Mutating a nanobody against a HicA family toxin

The target is an addiction module toxin of the HicA family: MPKSLAISGKKLIQILGRCGFMVKRSSSSHFLLEHVDGRITTIPLHANRDLPKGTLKAILRDIKITNDQLQKLL

The starting binder is a nanobody, numbered sequentially along its chain: EVQLQASGGGLVQPGGSLRLSCAASGISVSKALVSWYRQAPGKQREVVATINDEGIEIYQDSVEGRFTISRDMAKNTVYLQMNSLKPEDTAVYFCNANDESYGGRDYWGQGTQVTVSS

Co-folded model of the target and the binder:
Amino acid sequence: MPKSLAISGKKLIQILGRCGFMVKRSSSSHFLLEHVDGRITTIPLHANRDLPKGTLKAILRDIKITNDQLQKLL
Amino acid sequence: EVQLQASGGGLVQPGGSLRLSCAASGISVSKALVSWYRQAPGKQREVVATINDEGIEIYQDSVEGRFTISRDMAKNTVYLQMNSLKPEDTAVYFCNANDESYGGRDYWGQGTQVTVSS
């Protein structure tokens, strides 16, 4: 589906770093990111593979960002 | 006791280079998640580069290709090589280490000023 957002864990970590998220922990190729306002999420980094859609949806819910907002930050 | 000492900042012209050093004691840089952050006046602190215990490096988009994070295990020191510096890179730079052990603790060094100006 050409309208689905596809994004790798690496790219998402880079985007959140621009949004003031700090990298707090790394374990088993998962990176925990936390913002001073209390938003927190964990992002799996698996080479250049896109995140599974369910995983991306859960992350966006954690950080309160819609698909449209994410697309504008790309 | 864990200590991080950041150094190497200074005044440099656009296009120039600097190498920041973060000397650690009380924690091994090979087993920690080590990051460089920066904070410009009026802006929030932002992550610039991170290296974890597996050697995975992550860079902010705006510095990728210009900055390189590296480790010297013999000196227990982490570096940030900053090339092709731009005025937008002007900030106080901080190193941060997170203990990878269960419950991990955050450690911060004092900042070092980097100023890129004509």

All structures and binding changes here come from computer prediction, and none was measured at the bench.

Q: What do N98D and D106E, both in the binder's CDR3, do to the starting design?

A: Computed binding goes down. The binder's E106 keeps the salt bridge that D106 makes with target K24, but D98 only grazes that lysine, where N98 rests against it. Extra negative charge near a lysine is evidently no guarantee of a gain, though neither mutation can be blamed alone. The starting design remains the running best.

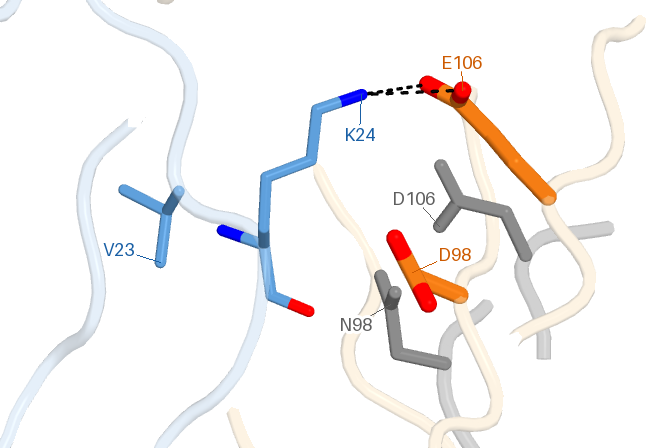
N98D and D106E beside target V23 and K24, with old side chains in gray, new ones in orange and target residues in blue. Only one of the repeated predictions is pictured each time, with dashes for its possible hydrogen bonds; a bond that most other predictions lack is treated as absent in the text.

Q: How does the binder fare with I58L in CDR2 and G104D in CDR3?

A: This mutant outperforms the starting design in silico. Like the isoleucine before it, L58 lies against target I13 and F31, while position 104 has no lasting target contact as either glycine or aspartate. Leucine's different branching may suit this hydrophobic patch, but the contacts do not reveal which mutation matters. Both are carried into the new running best.

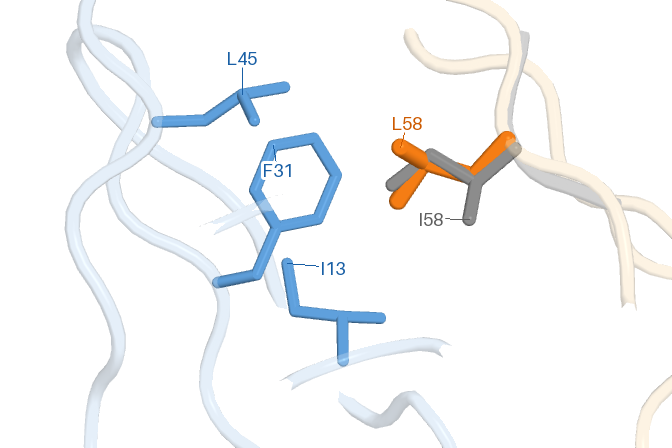
I58L with target I13, F31 and L45.

Q: What happens with L33I in CDR1 and E100T in CDR3?

A: Computed binding is about the same. The binder's L33 touches target V23, R25, S26 and F31, whereas I33 reaches only R25 and S26. T100 gives up the glancing contacts of E100 with those same two residues. Elsewhere, binder Q60 gains target R18, while binder V47 and I56 lose target V23 and F31 respectively. Contacts can thus be rearranged with little net effect, and neither mutation is kept.

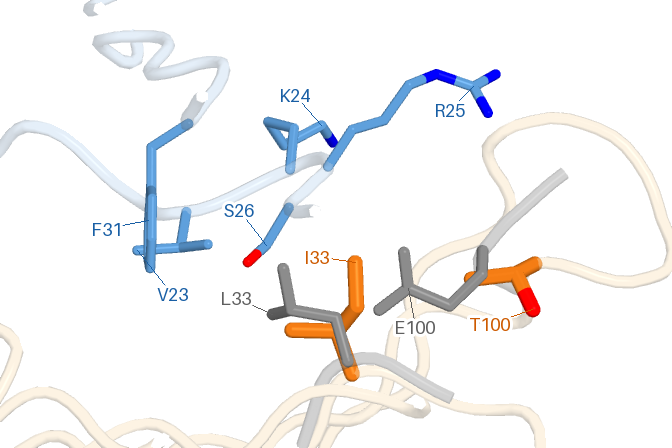
L33I and E100T near target V23, K24, R25, S26 and F31.

Q: What is the effect of D106S in CDR3?

A: It is predicted to improve binding. The salt bridge to target K24 disappears, and the small serine only brushes the lysine. Meanwhile, binder N98 gains a hydrogen bond to the backbone of target V23. An exposed salt bridge competes with water and may be worth little, so a plausible reading is that serine lets N98 settle into a more useful interaction. D106S joins the running best.

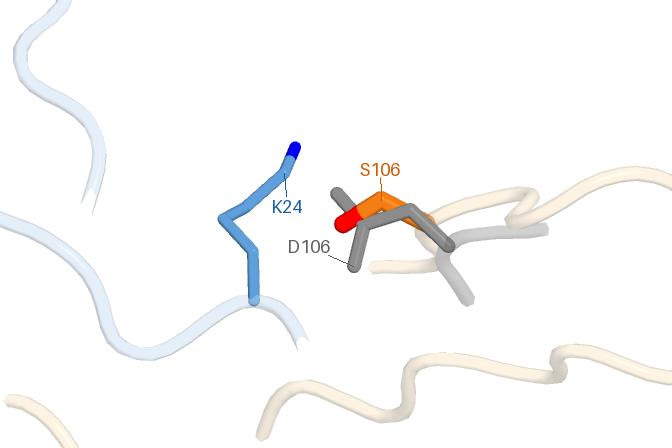
D106S next to target K24.

Q: How does S35L, in CDR1, compare with the running best?

A: The mutant is predicted to bind far more weakly. Leucine presses against target V23, which serine hardly reaches, and binder I56 gains target S29. However, binder N98 loses its hydrogen bond to the V23 backbone, and binder V47 leaves target G17. The extra bulk probably props the surfaces apart, even though it pairs two hydrophobic side chains. S35 stays.

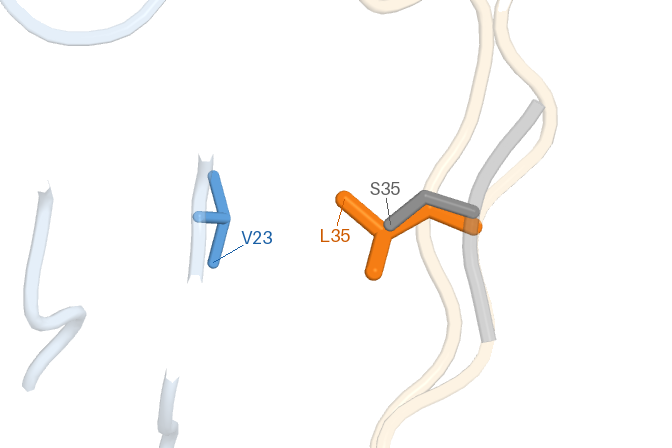
S35L facing target V23.

Q: What does N52I do in CDR2?

A: It is predicted to impair binding severely. The binder's N52 hydrogen bonds to target S26, which an isoleucine side chain cannot do. The mutant has no reliably predicted binding position, so its contacts cannot be read. Losing the polar partner for S26 is a likely contributor, and the running best is unchanged.

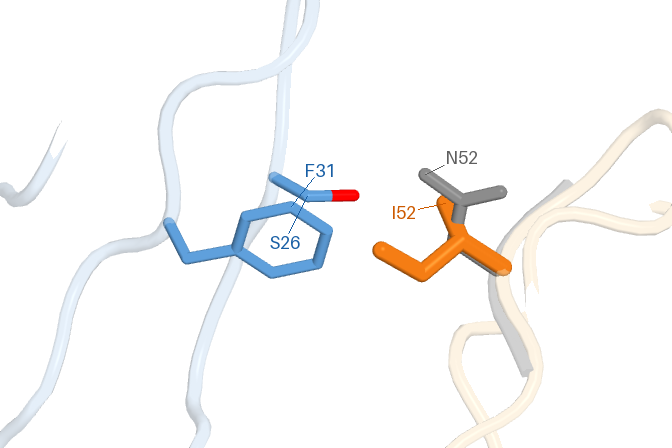
N52I, with the mutant overlaid on the earlier design's pose, near target S26 and F31.

Q: What about N52Q at the same position?

A: Computed binding goes down, though less steeply than with isoleucine. Glutamine keeps a hydrogen bond to target S26 and adds close contact with S26 and F31, while binder E100 gains a hydrogen bond to the S26 backbone. These additions do not explain the decline. Together, the two substitutions suggest that the site favors both an amide and the shorter reach of asparagine, so N52 is retained.

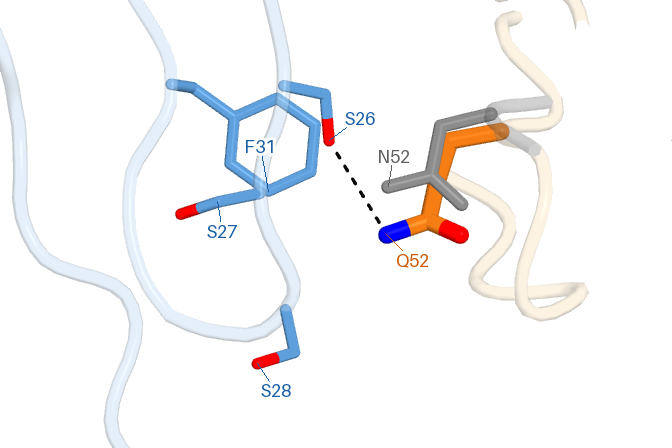
N52Q among target S26, S27, S28 and F31.

Q: How does the binder respond to L58Y in CDR2?

A: This mutant is far inferior by the score. In the running best, L58 nestles among target I13, F31 and L45. Tyrosine keeps I13 and F31, loses L45, and reaches target K10, hydrogen bonding to its backbone. The whole binder shifts, gaining some contacts but separating its L33 from target S26, its V47 from G17 and its I56 from F31. The ring seems too large for the patch, and L58 stays.

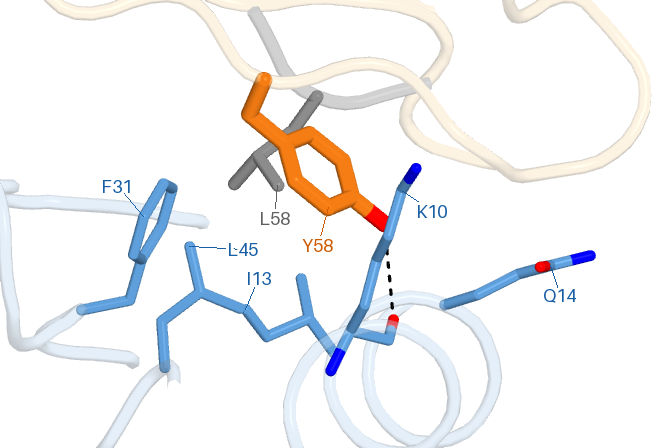
L58Y with target K10, I13, Q14, F31 and L45.

Q: What follows from N98H in CDR3?

A: The mutant underperforms in silico. Like asparagine, histidine lies against target K24 and hydrogen bonds to the backbone of V23, and it adds a bond to the K24 backbone. The contacts alone give no reason for the loss, although a rigid ring may fit this strand less comfortably than a small amide. The mutation is dropped.

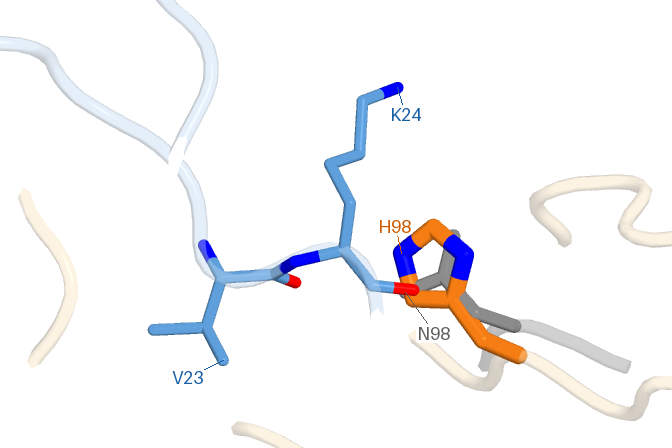
N98H alongside target V23 and K24.

Q: What does N98K do there?

A: Computed binding goes down sharply. Lysine still touches target K24 but lacks the hydrogen bond to the V23 backbone. It also brings a positive charge to a strand carrying K24 and R25, so repulsion may add to the cost. Binder I56 loses target F31, and new contacts from binder R45, T50 and E54 do not compensate. The running best keeps N98.

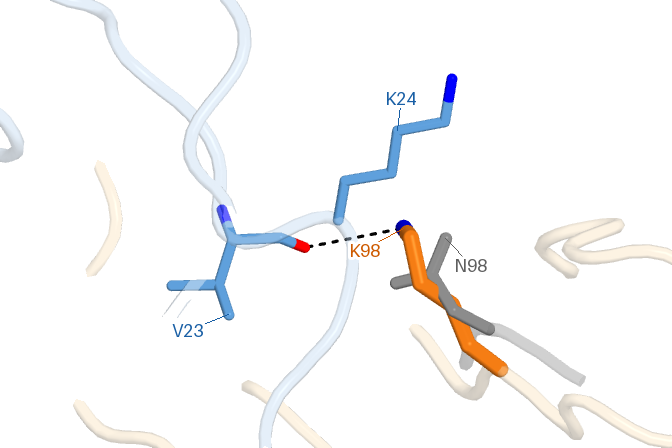
N98K alongside target V23 and K24.

Q: And what about N98F?

A: It is predicted to impair binding. Phenylalanine spreads across target K24 and R25, but its side chain cannot hydrogen bond to the V23 backbone. With histidine, lysine and phenylalanine all falling short, the position appears to prefer a compact, neutral, polar residue. N98 again remains.

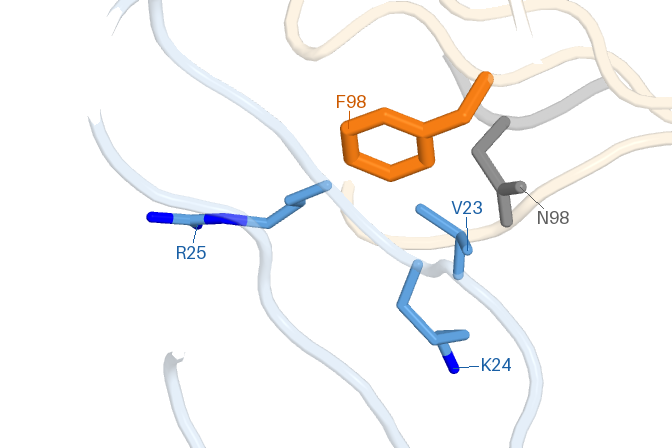
N98F alongside target V23, K24 and R25.

Q: How does L58W, in CDR2, fare?

A: The mutant is predicted to bind much more weakly. Tryptophan covers target K10, I13, Q14 and F31 but loses leucine's contact with L45. As with tyrosine, binder L33 parts from target S26 and binder I56 from F31, and here binder E64 also loses its hydrogen bond to target Q14. Both aromatic rings seem to crowd a site that suits an aliphatic side chain, so L58 is kept.

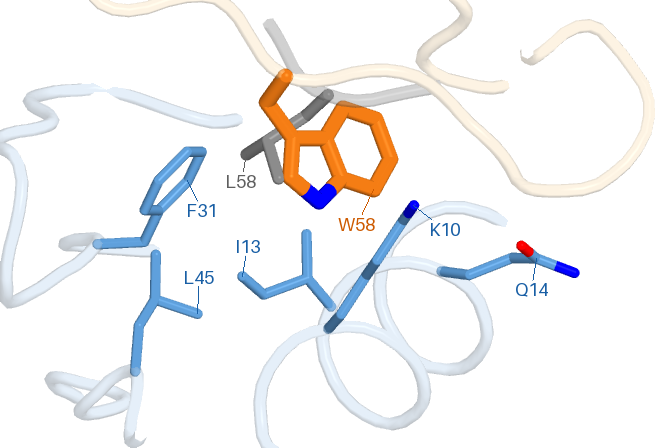
L58W with target K10, I13, Q14, F31 and L45.

Q: What comes of combining L33F in CDR1 with S106H in CDR3?

A: The pair is inferior by the score. The binder's L33 spans target V23, R25 and S26, but F33 holds only R25. H106 meets target M22, replacing serine's faint contact with K24. There are gains elsewhere, but binder N98 loses its bond to the V23 backbone and binder E64 its bond to Q14. Either larger side chain could be unsettling the fit, and neither is carried forward.

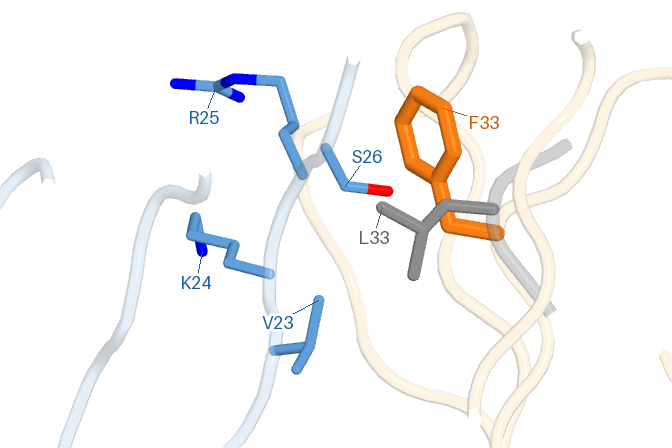
L33F near target V23, K24, R25 and S26.

Q: What does I56N do in CDR2?

A: The mutant is predicted to bind more tightly. Isoleucine leans on target F31, whereas asparagine sits against S28 in a serine-rich loop, plausibly a good setting for a polar side chain. In the framework, Q44 gains target C19 and V47 forms a backbone-to-backbone hydrogen bond with target G17. Binder L33 trades target S26 for K24, and binder E64 loses its bond to Q14. The benefit may come from this wider readjustment, and I56N enters the running best.

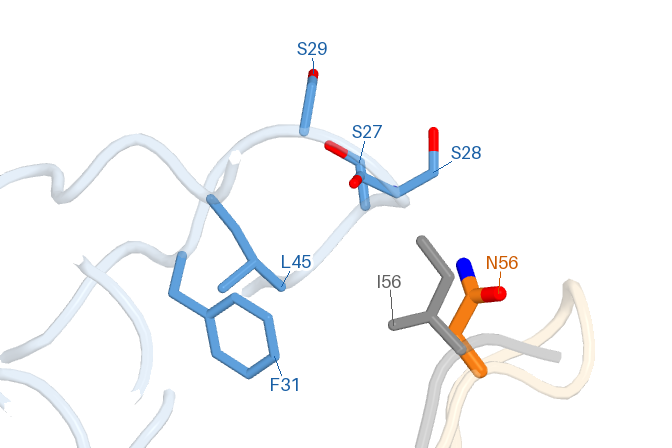
I56N with target S27, S28, S29, F31 and L45.

Q: What is the effect of Y102L in CDR3?

A: Computed binding is essentially unchanged. Neither tyrosine nor leucine makes lasting contact with the target, which probably explains why the swap matters so little. The running best retains Y102.

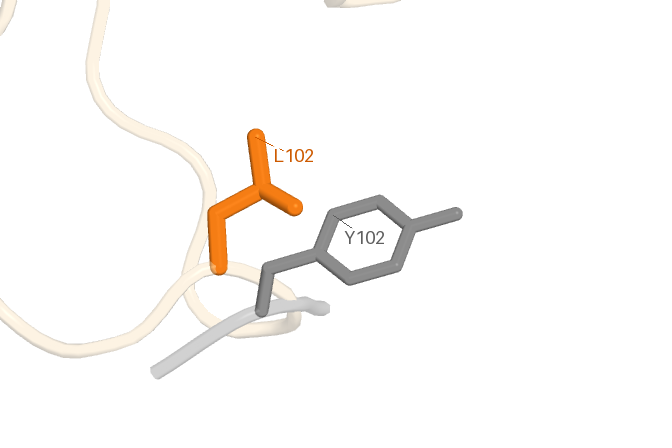
Y102L, with no target residue close enough to be drawn.

Q: How does S28T, in the binder's CDR1, compare?

A: It performs about equally in silico. This binder position has no persistent target contact as serine or threonine, so the added methyl group appears to have nothing to engage. The mutation is not kept.

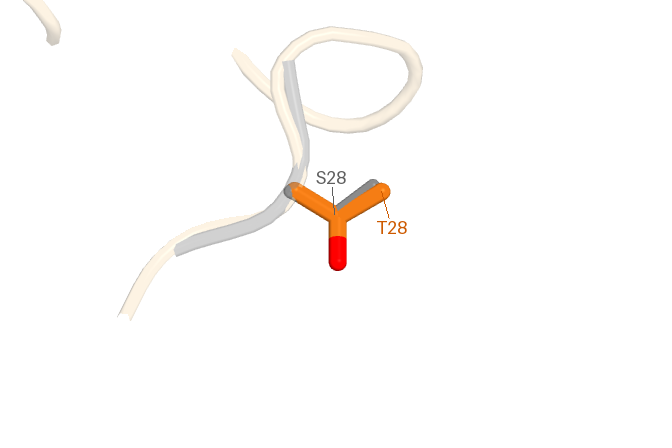
Binder S28T, with no target residue close enough to be drawn.

The best design overall carries I56N, I58L, G104D and D106S. It has a confidently modelled interface and is predicted to bind far more tightly than the start.

Its sequence is: EVQLQASGGGLVQPGGSLRLSCAASGISVSKALVSWYRQAPGKQREVVATINDEGNELYQDSVEGRFTISRDMAKNTVYLQMNSLKPEDTAVYFCNANDESYGDRSYWGQGTQVTVSS

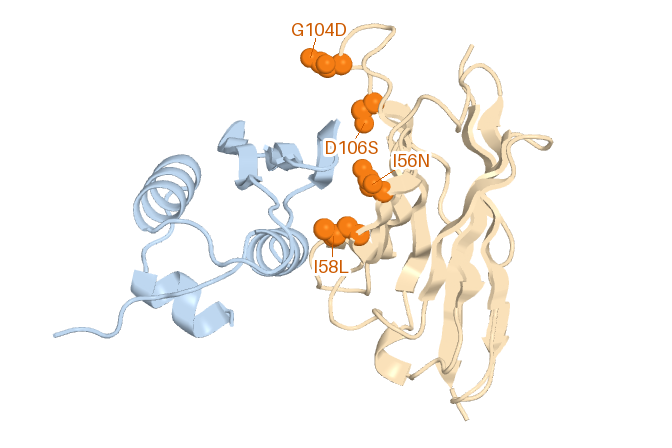
The final complex, with the target in pale blue, the binder in pale orange and side chains that differ from the start as orange spheres.

What the predictions favor against this target is a close fit along its strand from M22 to S26. The binder's Y37 and N98 hydrogen bond to the V23 backbone, Y37 and W108 cover M22, L33 lies across V23 to R25, and N52 bonds to S26. Asparagine is preferred over every alternative tried at binder positions 52 and 98, and small serines suit 35 and 106. The target's I13 and F31 favor a medium-sized aliphatic residue such as L58, while its serine loop suits the polar N56.

The framework engages the target's helix, with V47 at G17, Y59 and Q60 bonding to Q14, and acidic D61 and E64 pairing with basic K10, K11 and R18. These positions were not mutated, so their role rests on the modelled contacts alone. The predictions argue against aromatic rings at binder position 58, added bulk at 35, a hydrophobic residue at 52, and a large or positive side chain at 98. They also caution against valuing a salt bridge or an extra contact without checking the fit around it.